Interviewer: What is the target?

Designer: The bacterial septation protein SpoVG, possibly just one domain of it. The site lies mostly on strands, with some loop residues. All structures and binding outcomes here are computed predictions rather than measurements.

Interviewer: The target sequence is: MQIRVKIHKVFQNTGAMKAVASVTVDEAFAIHGVKLIETNAGRFASMPNEIRKDKDGNEVHRDVCHPVSSSARKEFEDALFAAYDEVVAVKAE

The starting nanobody, numbered sequentially rather than by an antibody scheme, is: EVQLVESGGGLVQAGDSLRLSCTASGRTVSNYFVAWFRQAPGKEREFVSVIHGRFGATDYADSVRGRFSISADSAKNTVYLQMNSLKPEDTAVYYCAVLLDNNSYDYINDEEYKHWGQGTQVTVSS

How do they meet?

Designer: The binder's CDR1 reaches target Phe11, Met17, Ile51 and Glu59. CDR2 covers Met17 and pairs with the backbone there, while CDR3 stretches from His8 to Asn49. Each candidate is compared with the parent, the best design so far.

Interviewer: What does A57G/Y105I do?

Designer: This candidate is far inferior by the score, with no reliable pose. Binder Ala57 had rested on target Phe11 and Met17, and Tyr105 on His8 and Val20. Losing alanine's methyl or placing a branched isoleucine beside His8 could each be responsible.

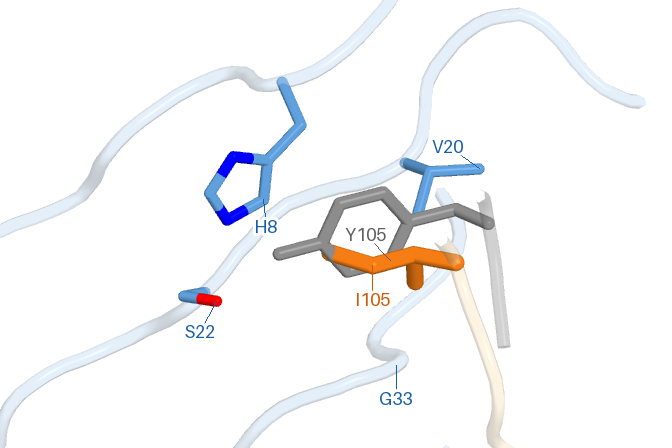
Y105I near target His8 and Val20, with the old side chain gray, the new orange and the target blue. Each close-up shows one of several predicted models, with close polar atoms joined by dashes; some don't hold up in repeat predictions, and the text doesn't count them.

Interviewer: And F55W/N102T?

Designer: It is superior by the score and becomes the parent. Binder Trp55 keeps the backbone hydrogen bonds to target Ala16 and Met17, and its larger ring may cover Met17 and Ile37 better. Thr102 retains most of Asn102's contacts, and binder Thr28 gains hydrogen bonds to Glu59.

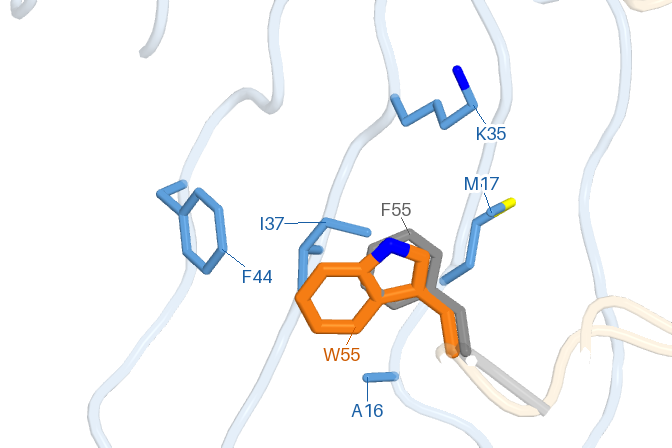
F55W beside target Met17, Ile37 and Phe44.

Interviewer: How about T58L/Y105R?

Designer: By the score it is far inferior, and its placement is uncertain. Binder Thr58 had a backbone hydrogen bond to target Asn13. Arginine may sit poorly against His8 and Val20, but the mutations aren't separated.

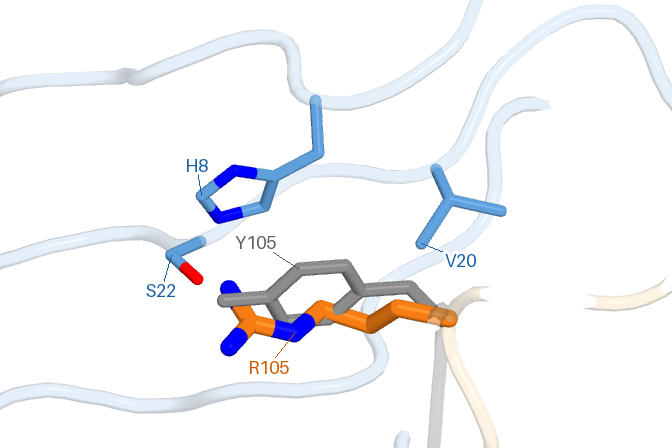
Y105R near target His8, Val20 and Ser22.

Interviewer: What about W55F/K114D?

Designer: That is inferior by the score. Binder Phe55 touches the same residues as tryptophan, and position 114 stays off the target. A smaller ring or the charge reversal might matter, but contacts don't say.

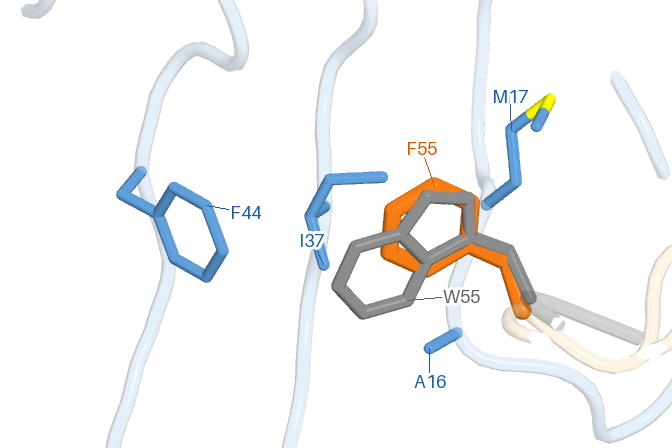
W55F beside target Ala16, Met17 and Ile37.

Interviewer: And S104D/Y105D?

Designer: This pair is superior by the score and is carried forward. Binder Asp105 lies against target His8 and Val20 as tyrosine did, while Asp104 makes no lasting contact. Negative charge may suit nearby His8 and Lys9, though no new salt bridge shows this.

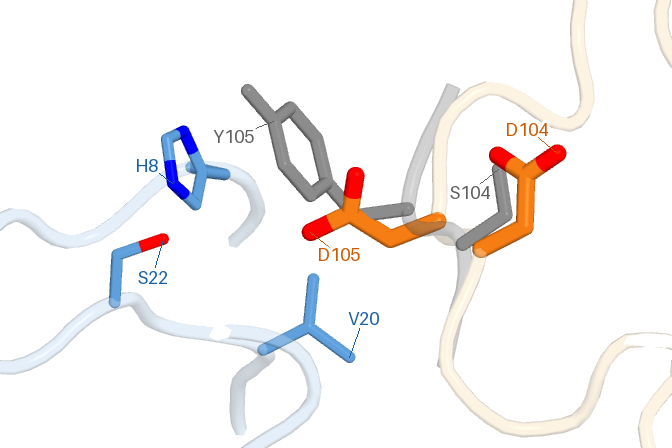
S104D/Y105D near target His8, Val20 and Ser22.

Interviewer: What happens with A57L/T102E?

Designer: The candidate is far inferior by the score, lacking a dependable pose. Binder Leu57 may crowd target Phe11 and Met17, and Glu102 brings charge to a position that sat against nonpolar Ile51.

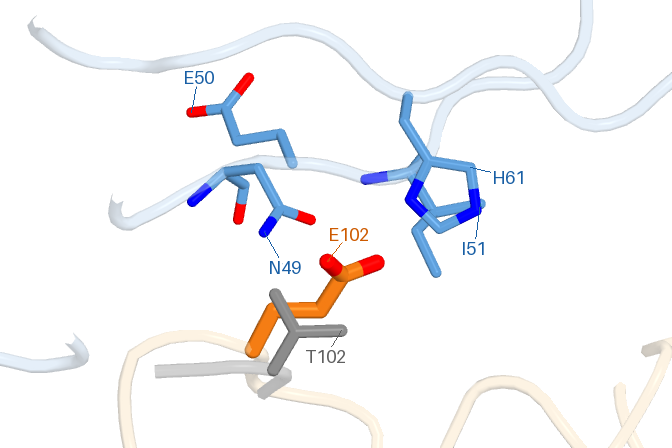
T102E laid onto the parent's pose, near target Asn49, Glu50 and Ile51.

Interviewer: G26S/R27F?

Designer: It is inferior by the score. The binder loses Gly26's backbone hydrogen bond to target Lys53. Arg27 only grazed Ile51 and Glu59, but phenylalanine removes a positive charge that may have complemented the glutamate.

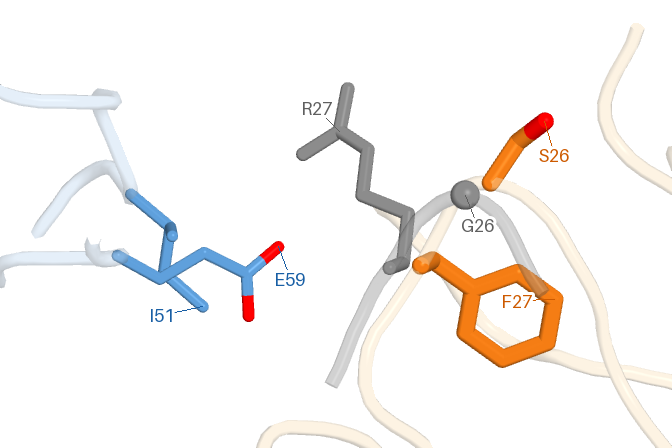
G26S/R27F near target Ile51 and Glu59.

Interviewer: How does H52Q/G56V fare?

Designer: By the score, it is inferior. Binder Gln52 still touches target Met17, and Val56 adds contact with Gly15 and a backbone bond to Ala16. However, binder Phe33 leaves Met17, which may outweigh those gains.

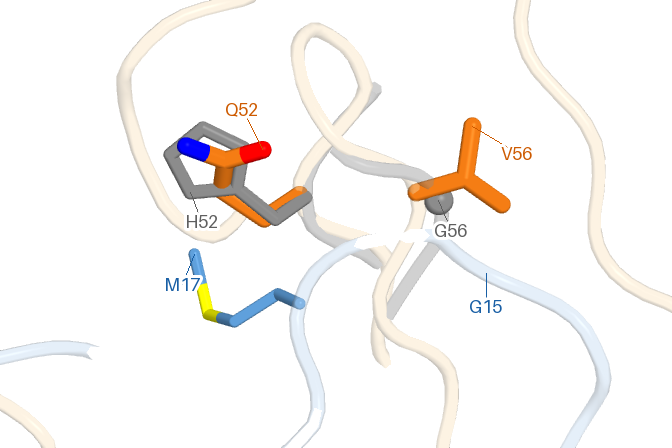
H52Q/G56V beside target Gly15 and Met17.

Interviewer: And N31F/Y32S?

Designer: This one is far inferior by the score. Binder Phe31 keeps target Ile51 and His61 and adds Glu59. Ser32, presumably too short, loses tyrosine's packing on Ile51 and its hydrogen bond to Glu59.

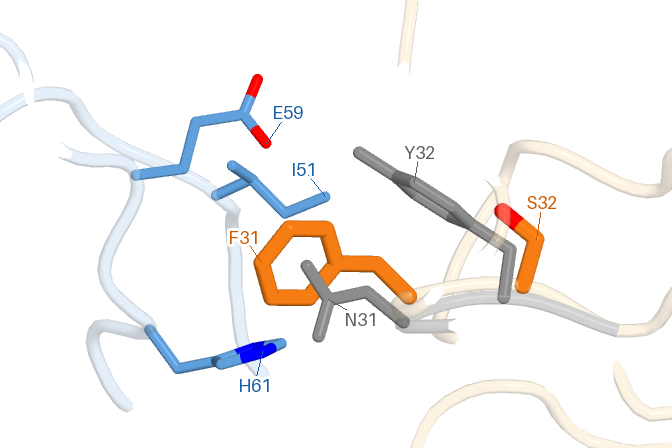
N31F/Y32S near target Ile51, Glu59 and His61.

Interviewer: What of Y32W/N103Y?

Designer: It too is far inferior by the score, and no convincing pose emerges. Both binder side chains grow. Asn103 had fitted against target Pro48 and bonded to Asn49's backbone, where a ring may not fit.

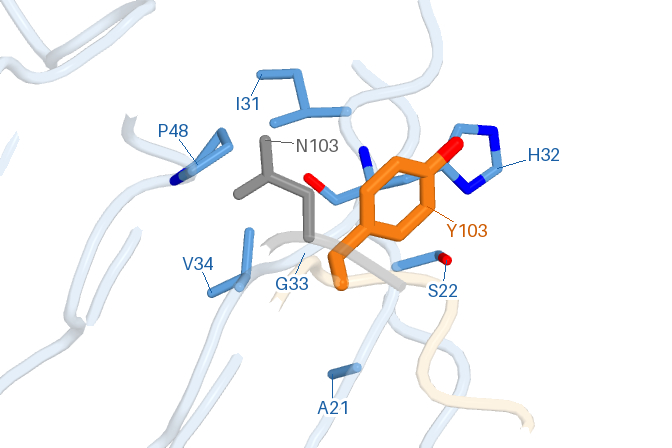
N103Y laid onto the parent's pose, near target His32, Gly33 and Pro48.

Interviewer: H52N/A57P?

Designer: The result is far inferior by the score, without a trustworthy pose. Both binder positions had touched target Met17. Asparagine offers less surface than histidine, and proline may distort CDR2's backbone.

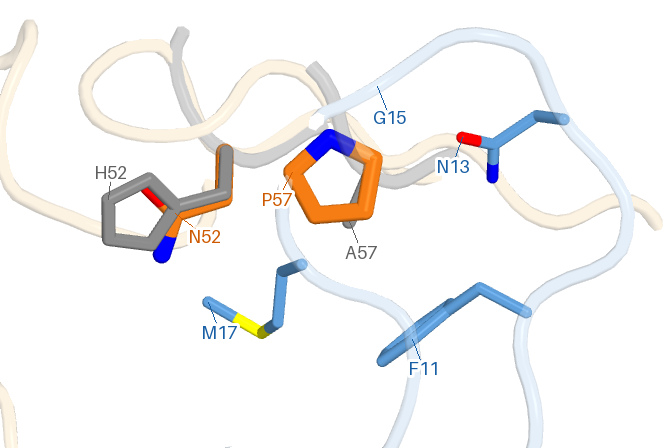
H52N/A57P near target Phe11, Asn13 and Met17.

Interviewer: What does F33T/N103R give?

Designer: A candidate that is far inferior by the score. Binder Thr33 loses the ring's hold on target Phe11 and Met17, and Arg103 loses Pro48 and Asn49. A new salt bridge from binder Arg27 to Glu59 apparently cannot compensate.

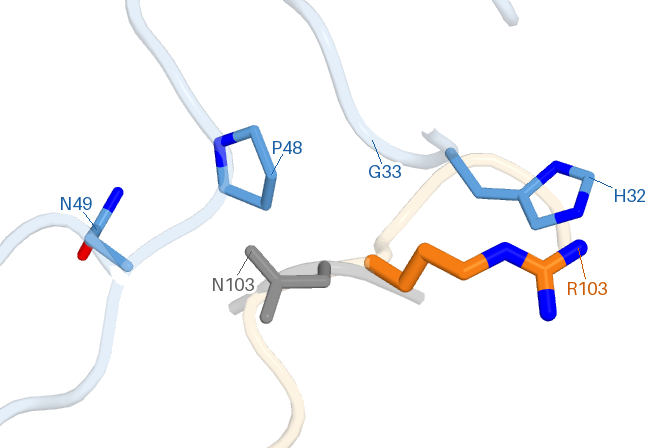
N103R near target His32, Pro48 and Asn49.

Interviewer: And F33Y/D59N?

Designer: By the score this is far inferior, with the pose unresolved. Binder Tyr33 may push a hydroxyl into the nonpolar patch at target Phe11 and Met17. Binder Asp59 had no stable contact, though its charge could matter.

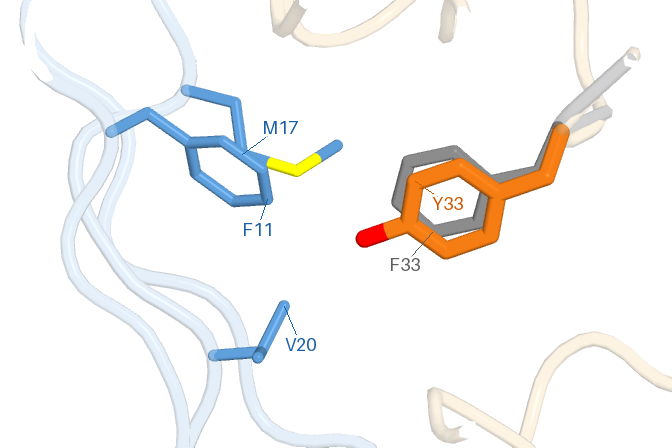
F33Y laid onto the parent's pose, beside target Phe11, Met17 and Val20.

Interviewer: How about N103L/Y107F?

Designer: It is far inferior by the score. Binder Leu103 touches target Pro48 and Val64, but its side chain cannot hydrogen-bond to Asn49's backbone. Phe107 keeps Lys9 and Phe11, so position 103 is the likelier cause.

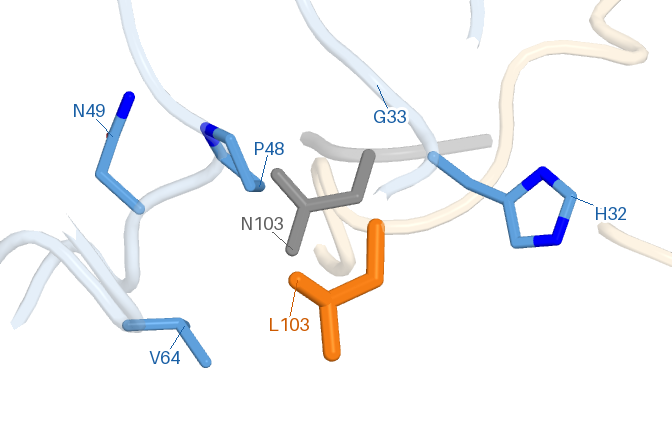
N103L near target Pro48, Asn49 and Val64.

Interviewer: Y32H/R54H?

Designer: That candidate is far inferior by the score. Binder His32 loses target Ile51 and Glu59, and His54 touches His61 without arginine's hydrogen bond, perhaps for lack of reach. The pose moves, costing Trp55 its backbone bond to Met17.

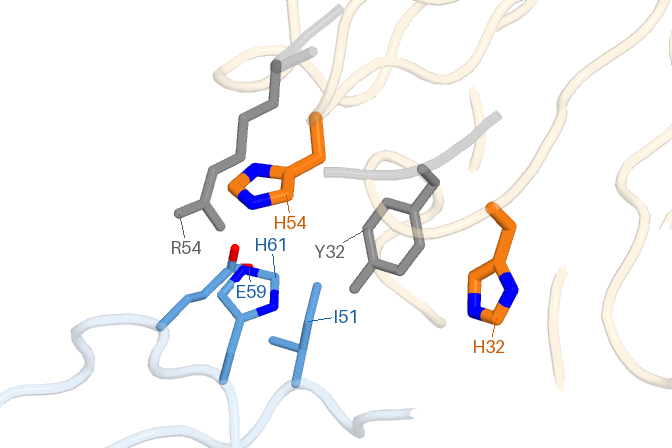
Y32H/R54H near target Ile51, Glu59 and His61.

Interviewer: And N31I/I108D?

Designer: It is inferior by the score. Binder Ile31 keeps target Ile51 but loses His61, and Asp108 forms no bridge to Lys9. In a shifted pose, binder Asp101 pairs with Lys35, while Phe33's packing and Trp55's backbone bond at Met17 disappear, possibly the greater loss.

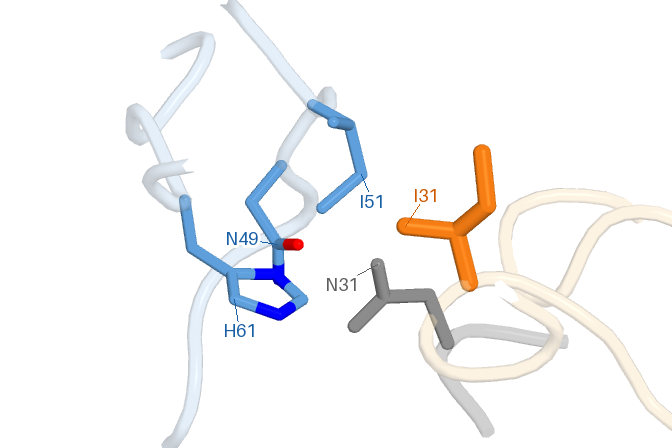
N31I near target Asn49, Ile51 and His61, with the old binder laid onto the new pose.

Interviewer: What about W55F/T102S?

Designer: By the score it is inferior. The binder shifts, and Phe55 gains target Ser46 but loses the backbone bond to Met17. Ser102, a methyl smaller, gives up Lys35, Asn49 and Ile51. Either mutation could be the cause.

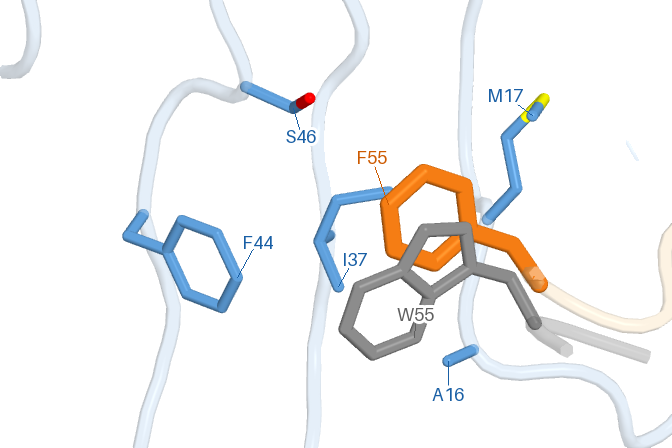
W55F beside target Met17, Ile37 and Ser46.

Interviewer: And W55I/T102L?

Designer: This is far inferior by the score, with no credible pose. Binder Ile55 lacks a flat ring to lay over target Met17 and Ile37, and Leu102 trades a hydroxyl for bulk beside Asn49. Both might hurt.

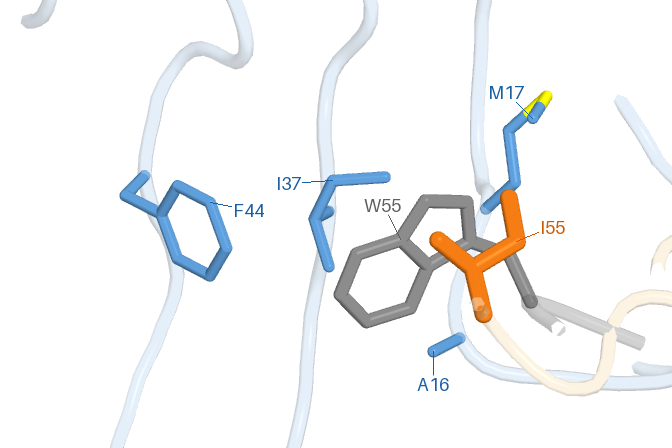
W55I beside target Met17, Ile37 and Phe44.

Interviewer: How does D105Y/Y107F do?

Designer: It is superior by the score and replaces the parent. Binder Tyr105 covers target His8, Val20 and now Gly33, while Phe107 adds Val20 to Lys9 and Phe11. The pose shifts: binder Asp59 meets Lys9, Tyr32 leaves Ile51, and Thr102 loses its hydrogen bonds. Broader aromatic packing may explain the gain, though neither mutation is isolated.

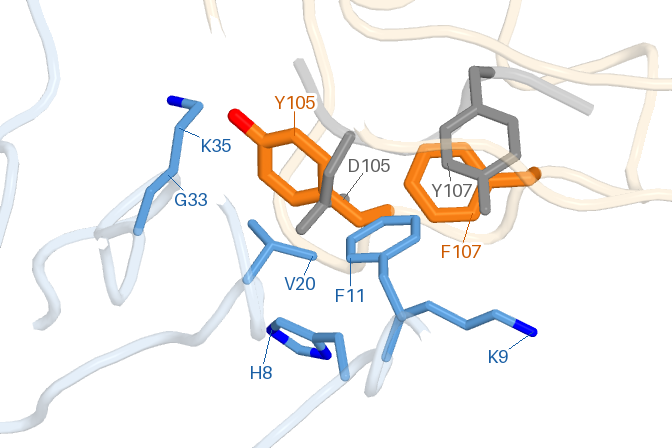
D105Y/Y107F near target His8, Lys9, Phe11 and Val20.

Interviewer: Which design is best overall?

Designer: That one, which is far superior to the start by the score and has a confidently predicted interface. It carries F55W/N102T/S104D/Y107F, with Tyr105 restored: EVQLVESGGGLVQAGDSLRLSCTASGRTVSNYFVAWFRQAPGKEREFVSVIHGRWGATDYADSVRGRFSISADSAKNTVYLQMNSLKPEDTAVYYCAVLLDTNDYDFINDEEYKHWGQGTQVTVSS

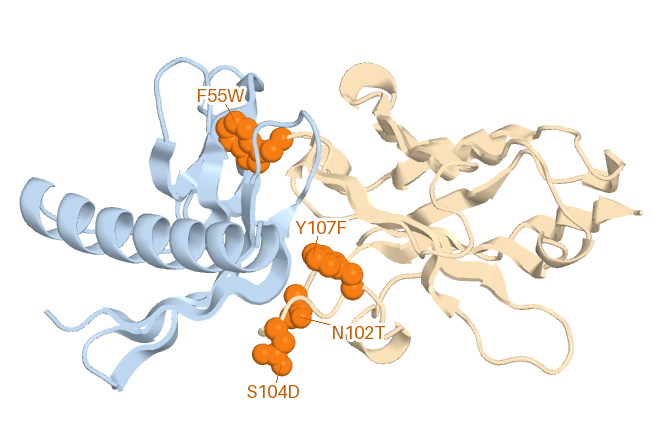
The final complex, with the target pale blue, the binder pale orange and side chains differing from the start as orange spheres.

Interviewer: So what does this target want?

Designer: The predictions favor nonpolar cover of target Phe11, Met17, Val20 and Ile37. The binder supplies it with Phe33, His52, a small Ala57 and the rings of Trp55, Tyr105 and Phe107, although position 105 also tolerates aspartate. Trp55 additionally pairs with the backbone of Ala16 and Met17.

Around that patch, they favor polar partners: binder Thr28 for target Glu59, Asn31 and Arg54 for His61, Asp59 for Lys9, and Asn103 and Asp104, whose backbones bond to His8.

They disfavor replacing binder Phe33, Ala57 or Tyr32, even though Tyr32 leaves the final interface, as well as enlarging Thr102 or Asn103 and losing the ring at 55. Since mutations always come in pairs, each of these preferences remains an inference.